The binder, a 75-residue minibinder built mainly from two helices, covers a largely helical surface of an ArsR/SmtB family transcription factor from Alicyclobacillus macrosporangiidus. Aromatic and aliphatic side chains lie along this surface, with polar and charged groups among them.

Target sequence: MEELQVLDPAATRPLFQRYAVKFKALSDDKRLQILYELGRRGETCVCDLQDALDIPQSSLSYHLKVLVDAGLIHRETRGTWSYYRIDATAVGALLSEQLCSVFQPGGCCEEPPDRNG

Starting binder: MPEEEEGLSEEERERLRLKLLARMSRMMNRLAEMAELMEEFAEEMPNSESAEAFAEVFEEMFEEMEELAEEMAEL

Predicted complex (target, then binder):
């Protein structure tokens, strides 16, 4: 959020491109519901998400891929099952602290300092 | 004045929560569109005045979403 204030446009163009991708990934009712459920449940398999959401499995898989490709959630395969969780650092870098708490109980503030890099 | 939290079942809370998330998704779309415009302007017109105007709009949109987040926290 603070990265948007008074920045050199030429130096910030790649940043806005990344923001646009991430906000677009969040600009869908179902994807926000998925993010909310992941925050409440923590690491969750696709089957548990499908039980919690009223959408077809193929639609759920598509939405999860969009969120993974945007870097907002992590996918990990264990055996034949895929597990998903919120990337709290990525969400915290995108949203304000208060807004992030909607999707990550306990907030994302403690995650930004642990960011890779 | 009625007591909102005592009058809401878990089903009603979930329904309201979903409505608030839907409003947030629409705000996210507006932010995505604004970010795309800023990317386009940064490429065509290096103008700090435009960047400041976009930052102000971003801040207003985040303030609106923070109000929604406060409503969700009360559910």
């Amino acid at each position: 959020m603070e990265e948007l204030q008074v920045l050199d446009p030429a130096a910030t163009r790649p940043l806005f491109q990344r923001y646009a991708v991430k906000f677009k990934a969040l600009s869908d009712d179902k994807r926000l519901q998925i993010l909310y459920e992941l925050g409440r449940r923590g690491e969750t398999c696709v089957c548990d998400l499908q039980d919690a959401l009223d959408i077809p499995q193929s639609s759920l898989s598509y939405h999860l891929k969009v969120l993974v490709d945007a870097g907002l959630i992590h996918r990990e395969t264990r055996g034949t099952w895929s597990y998903y969780r919120i990337d709290a650092t990525a969400v915290g870098a995108l949203l304000s602290e208060q807004l992030c708490s909607v999707f990550q109980p306990g907030g994302c503030c403690e995650e930004p300092p642990d960011r890779n890099g | 004045m009625p007591e909102e939290e005592e009058g809401l079942s878990e089903e009603e809370r979930e329904r309201l929560r979903l409505k608030l998330l839907a409003r947030m998704s629409r705000m996210m779309n507006r932010l995505a569109e604004m970010a795309e415009l800023m990317e386009e302007f940064a490429e065509e017109m290096p103008n700090s005045e435009s960047a400041e105007a976009f930052a102000e709009v971003f801040e207003e949109m985040f303030e609106e979403m923070e109000e929604l987040a406060e409503e969700m926290a009360e559910l």

The binder's first helix runs along the target from Y36 past F23 to R13, while its second lies against L95 through V102. All structures and outcomes here are computed predictions, with no affinity measured. Each candidate makes one or two swaps in the template, the best binder so far.

## Candidate 1: A69→W

Binder A69, in the second helix, rests against target L99. The swapped binder is predicted to bind far less tightly than the template. No reliable arrangement of the complex emerges, perhaps because tryptophan cannot fit where a methyl group sits.

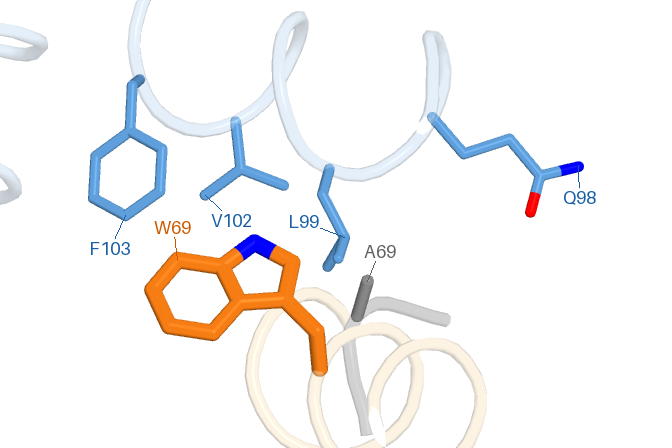
A69→W near target Q98, L99, V102 and F103, with the old side chain gray, the new one orange and target residues blue. Dashes in these pictures mark polar contacts in a single prediction; only those that persist from model to model count as bonds in the text.

## Candidate 2: M28→I and S48→N

Binder M28, in the first helix, contacts target F23, L26 and S27; loop residue S48 has no consistent partner. In this model, the pair appears to leave the binder much worse at binding. Its placement becomes uncertain. Isoleucine, branched near the backbone, may lack methionine's reach, but neither swap is tested alone.

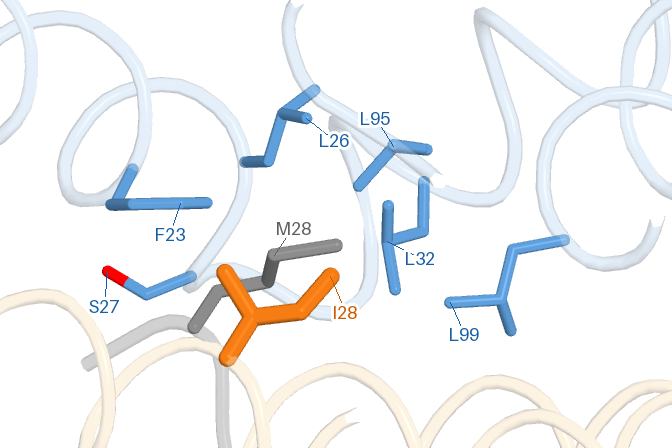
M28→I near target F23, L26, S27 and L32.

## Candidate 3: A51→I

Binder A51, in the second helix, grazes target L7. Predicted affinity declines with this swap. Isoleucine only brushes target V6 and T12, while binder A42 gains contact with T12. These contacts do not explain the loss.

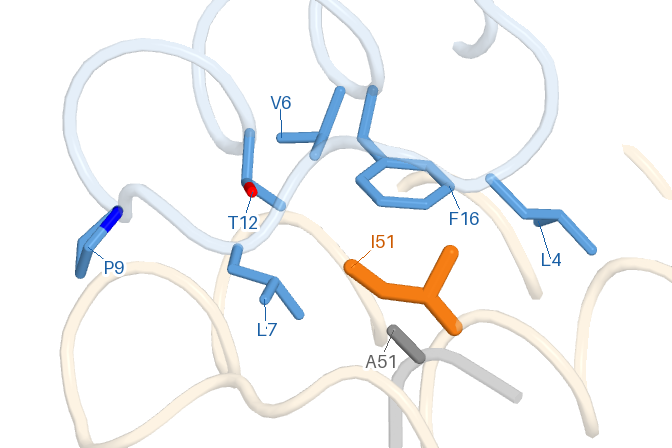
A51→I near target V6, L7 and T12.

## Candidate 4: A22→M

Binder A22, in the first helix, lies just within reach of target D29. The modelled complex is less tight than the template's. Methionine presses against D29, and binder S25 shifts from target S27 toward D29. A greasy side chain is probably a poor neighbour for that carboxylate.

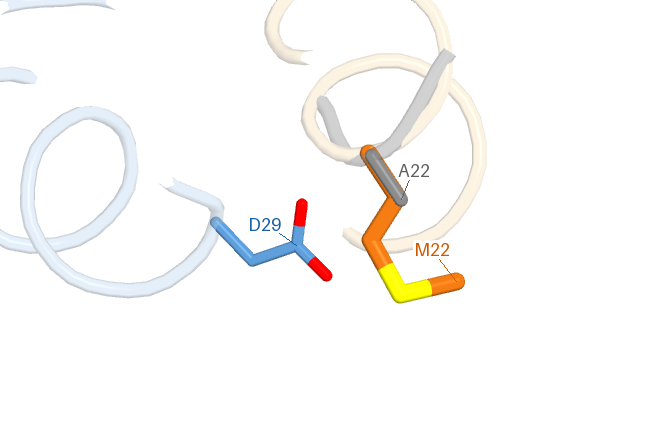
A22→M beside target D29.

## Candidate 5: A55→G

Binder A55, in the second helix, makes no lasting contact with the target. In this model, glycine leaves binding no better or worse. It finds no partner either, and a new contact between binder E43 and target P9 brings no evident benefit.

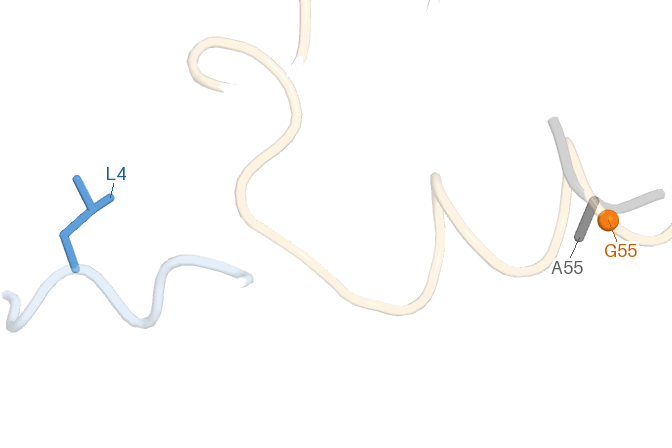
A55→G near target L4.

## Candidate 6: A55→S

The same noncontacting alanine now becomes serine. Predicted affinity holds steady. Serine also stays clear of the target, suggesting that small residues are interchangeable here.

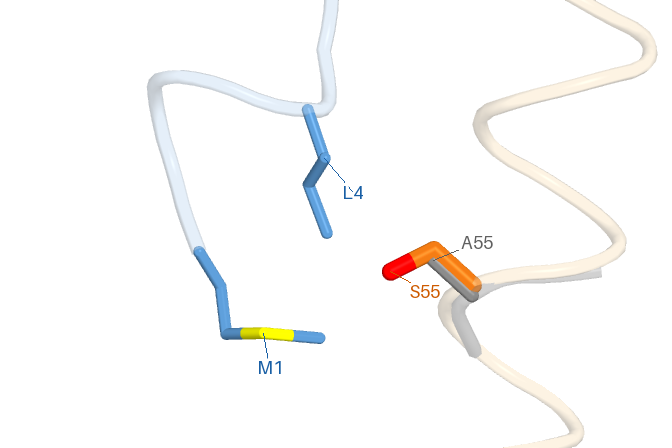
A55→S near target M1 and L4.

## Candidate 7: E66→R

Binder E66, in the second helix, hydrogen-bonds to target S96 and lies against Q98, with a backbone hydrogen bond there too. The arginine variant is expected to bind less tightly than the template. It still touches Q98 but loses both bonds, and binder F62 leaves target L95 and L99. The hydroxyl of S96 probably favors an acceptor, which arginine's side chain cannot supply.

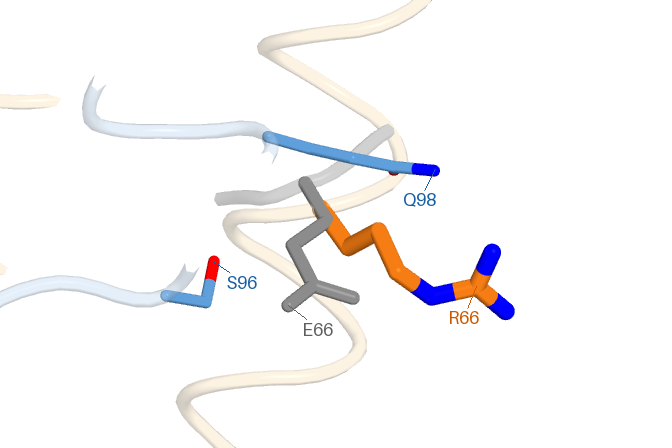
E66→R beside target S96 and Q98.

## Candidate 8: E43→D

Binder E43, late in the first helix, makes only glancing contact with target R13. In this model, the swap improves binding. Aspartate forms a salt bridge with R13, likely because the shorter side chain positions the same charge better. D43 joins the template.

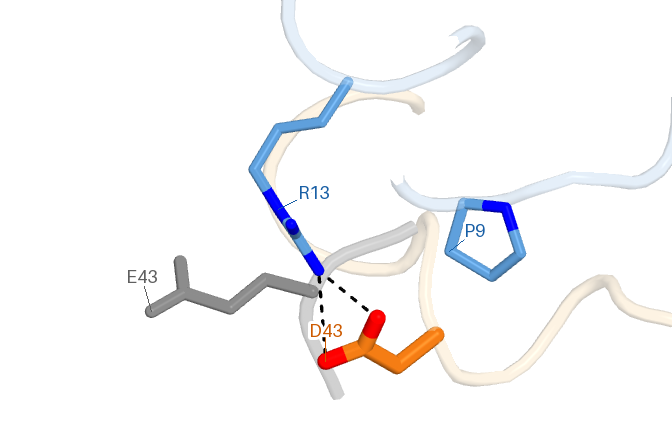
E43→D near target P9 and R13.

## Candidate 9: E66→D

In the updated template, binder E66 hydrogen-bonds to target S96 and Q98 and touches L99. Predicted affinity improves with aspartate. It keeps the S96 bond and rests on Q98 without the backbone bond, while binder M24 gains contact with L99. Unlike arginine, it remains an acceptor, and it may pay less than flexible glutamate to hold still. D66 is carried forward.

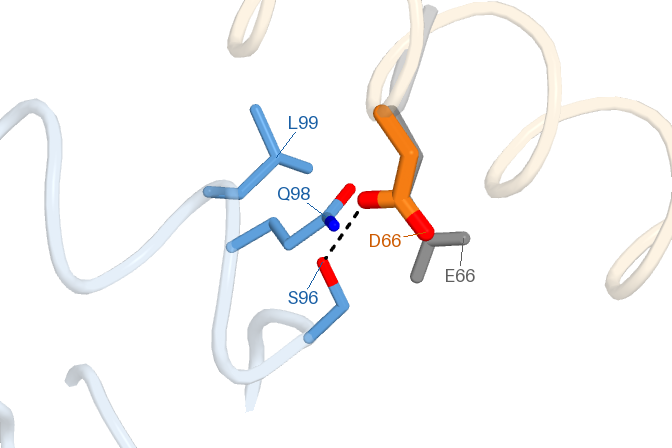
E66→D beside target S96, Q98 and L99.

## Candidate 10: L31→M and A35→V

In the binder's first helix, L31 contacts target F23, and A35 contacts Y19 and A20. This complex is predicted to be about as tight as the template's. Methionine keeps F23, valine adds F16 and F23, and binder M28 and N29 gain backbone hydrogen bonds with target S27. Extra contacts do not always pay, and the template stays unchanged.

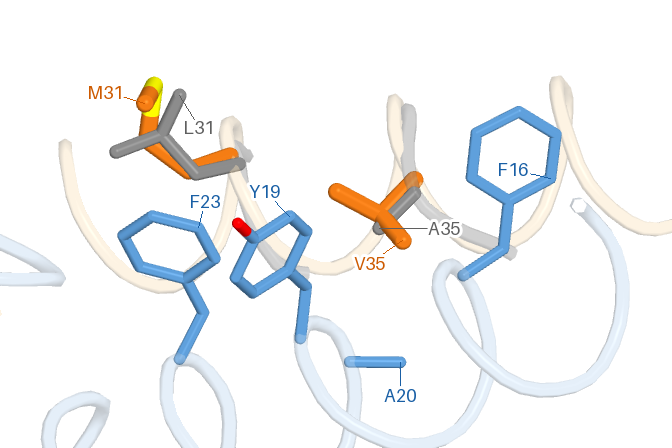
L31→M and A35→V beside target F16, Y19, A20 and F23.

## Candidate 11: L31→I

Binder L31, which leans on target F23, becomes its isomer. Modelled binding appears no better or worse. Isoleucine keeps F23. Target K24 trades its salt bridge with binder E36 for a hydrogen bond with N29, and binder F62 loses target L95 and L99. Position 31 seems to accept varied hydrophobic shapes.

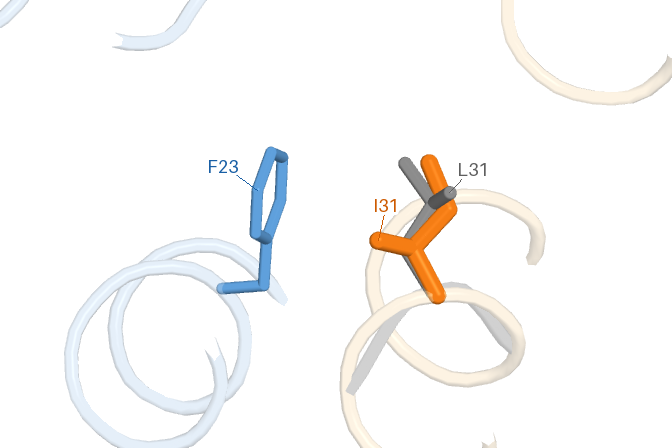
L31→I beside target F23.

## Candidate 12: R17→V and A42→I

In the first helix, binder R17 lies against target Y36 and hydrogen-bonds to it, while A42 touches P9 and R13. Computed affinity declines. Valine keeps Y36 but cannot make the bond, and isoleucine trades R13 for T12. Either change could account for the loss.

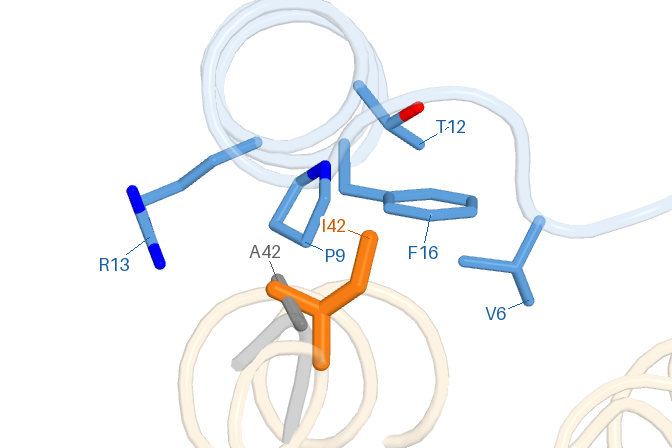
A42→I near target P9, T12 and R13.

## Candidate 13: L31→M

Binder L31, against target F23, now changes to methionine alone. The variant is predicted to bind about as tightly as the template. The F23 contact persists, consistent with a tolerant position, and the template keeps leucine.

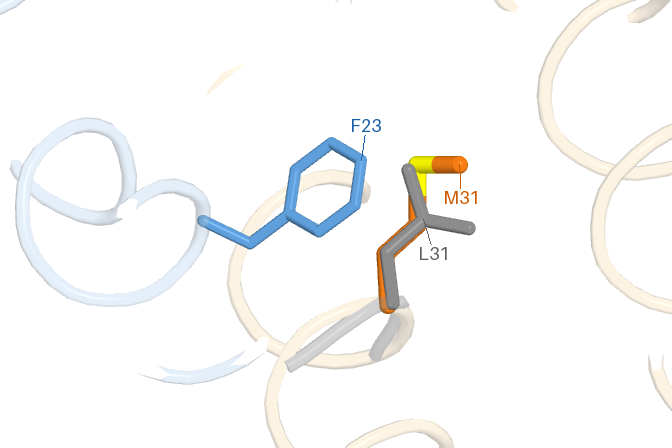
L31→M beside target F23.

## Candidate 14: M28→R

Binder M28 sits against target F23, L26 and S27. In this model, arginine makes binding far worse. The binder docks differently, with arginine along target S27 and D28 and salt-bridged to D29. Burying a charge beside F23 and L26 is probably too costly, and the new bridge does not compensate.

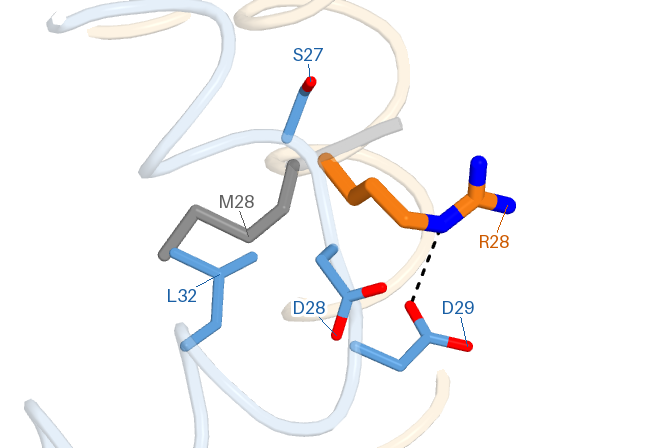
M28→R near target S27, D28, D29 and L32, with the old binder laid onto the new pose.

## Candidate 15: A35→I and A69→T

Binder A35 touches target Y19 and A20, and A69 touches Q98 and L99. Predicted affinity falls sharply. Isoleucine adds F16 and F23, while threonine exchanges L99 for V102. Both are bulkier than alanine and less suited to helices. The tryptophan result makes crowding at 69 plausible, but the two effects cannot be separated.

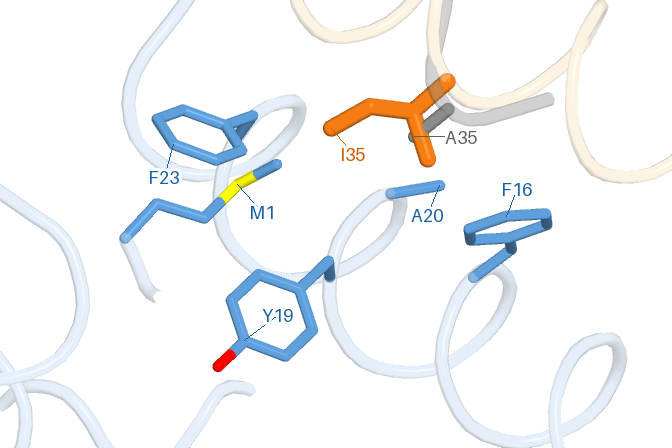
A35→I beside target F16, Y19, A20 and F23.

## Candidate 16: E36→D and M65→F

Binder E36, in the first helix, forms a salt bridge with target K24; M65, in the second, contacts L99. The complex is expected to be much weaker than the template's. Both contacts survive, though binder L21 loses target Y36 and A51 loses L7. The helices may sit less well, but the contacts single out neither swap.

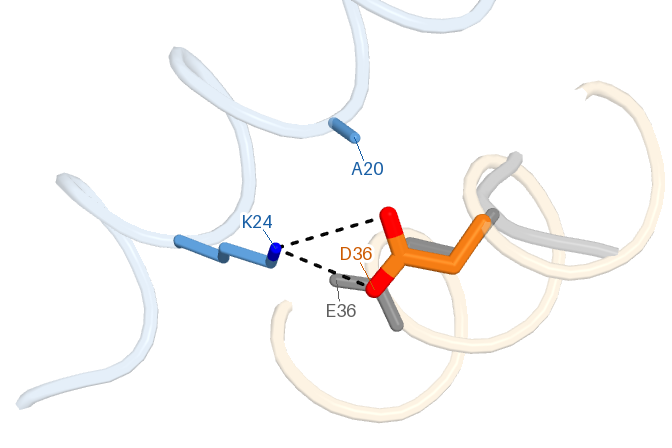
E36→D near target A20 and K24.

## Candidate 17: N47→M and F62→Y

Binder N47, in the loop, skims target L7; F62, in the second helix, nestles among F23, L95 and L99. In this model, the pair worsens binding. Methionine contacts L7 and T12. Tyrosine keeps L95 and hydrogen-bonds to the target's L94 backbone, but gives up F23 and L99. Its hydroxyl may draw the ring out of the hydrophobic patch, though the loop swap could also contribute.

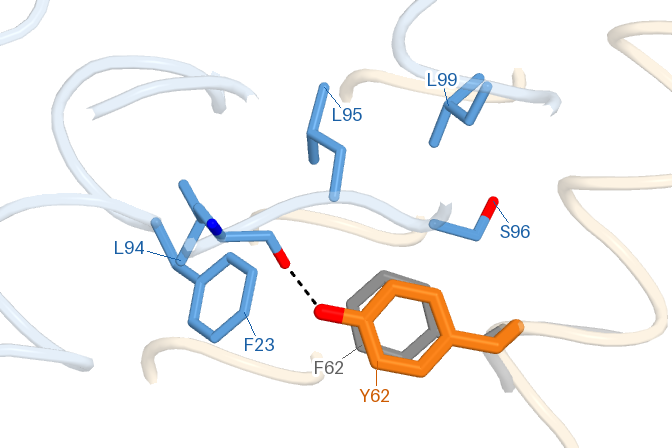
F62→Y near target F23, L94, L95 and L99.

## Candidate 18: M28→F and L31→M

Binder M28 contacts target F23, L26 and S27, and L31 shares F23. Predicted affinity improves. Phenylalanine keeps methionine's partners and adds L32, L95 and L99, while M31 stays on F23. Since L31→M alone makes little difference, the gain probably comes from the ring filling a hydrophobic pocket. Both swaps are kept.

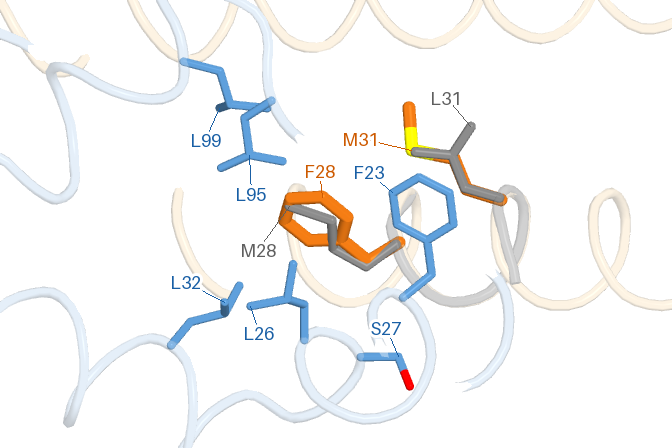
M28→F and L31→M among target F23, L26, S27, L32, L95 and L99.

## The resulting design

Candidate 18 is the best overall, combining M28→F, L31→M, E43→D and E66→D. Its interface is modelled with confidence, and it is predicted to bind far better than the starting binder.

Final binder: MPEEEEGLSEEERERLRLKLLARMSRMFNRMAEMAELMEEFADEMPNSESAEAFAEVFEEMFEEMDELAEEMAEL

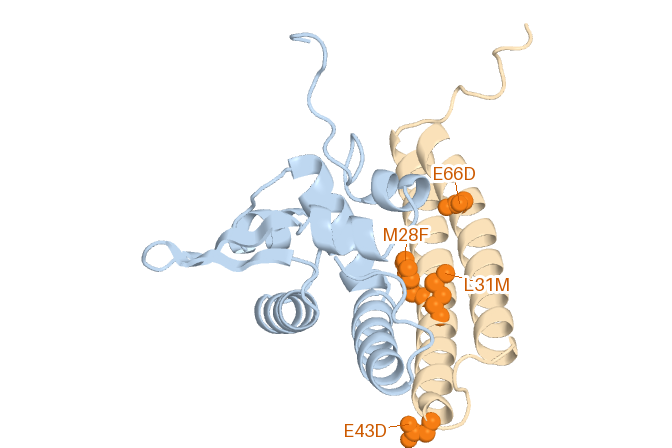
The whole final complex, with the target pale blue, the binder pale orange and side chains that differ from the start as orange spheres.

The predictions favor a hydrophobic centre against target F23, L26, L32, L95 and L99. On the binder, that means phenylalanine at 28 and 62, supported by L21, M24 and M65, with leucine, isoleucine or methionine at 31. Around it, they favor short acids at 43 and 66, facing target R13 and S96. The best design also retains binder R17 against target Y36 and binder E36 against target K24, although neither is changed alone.

Small side chains look safest at binder positions 22, 35, 51 and 69, with valine apparently tolerated at 35. The predictions argue against arginine at 28 or 66, a large ring at 69, and added bulk whose only merit is touching more of the target.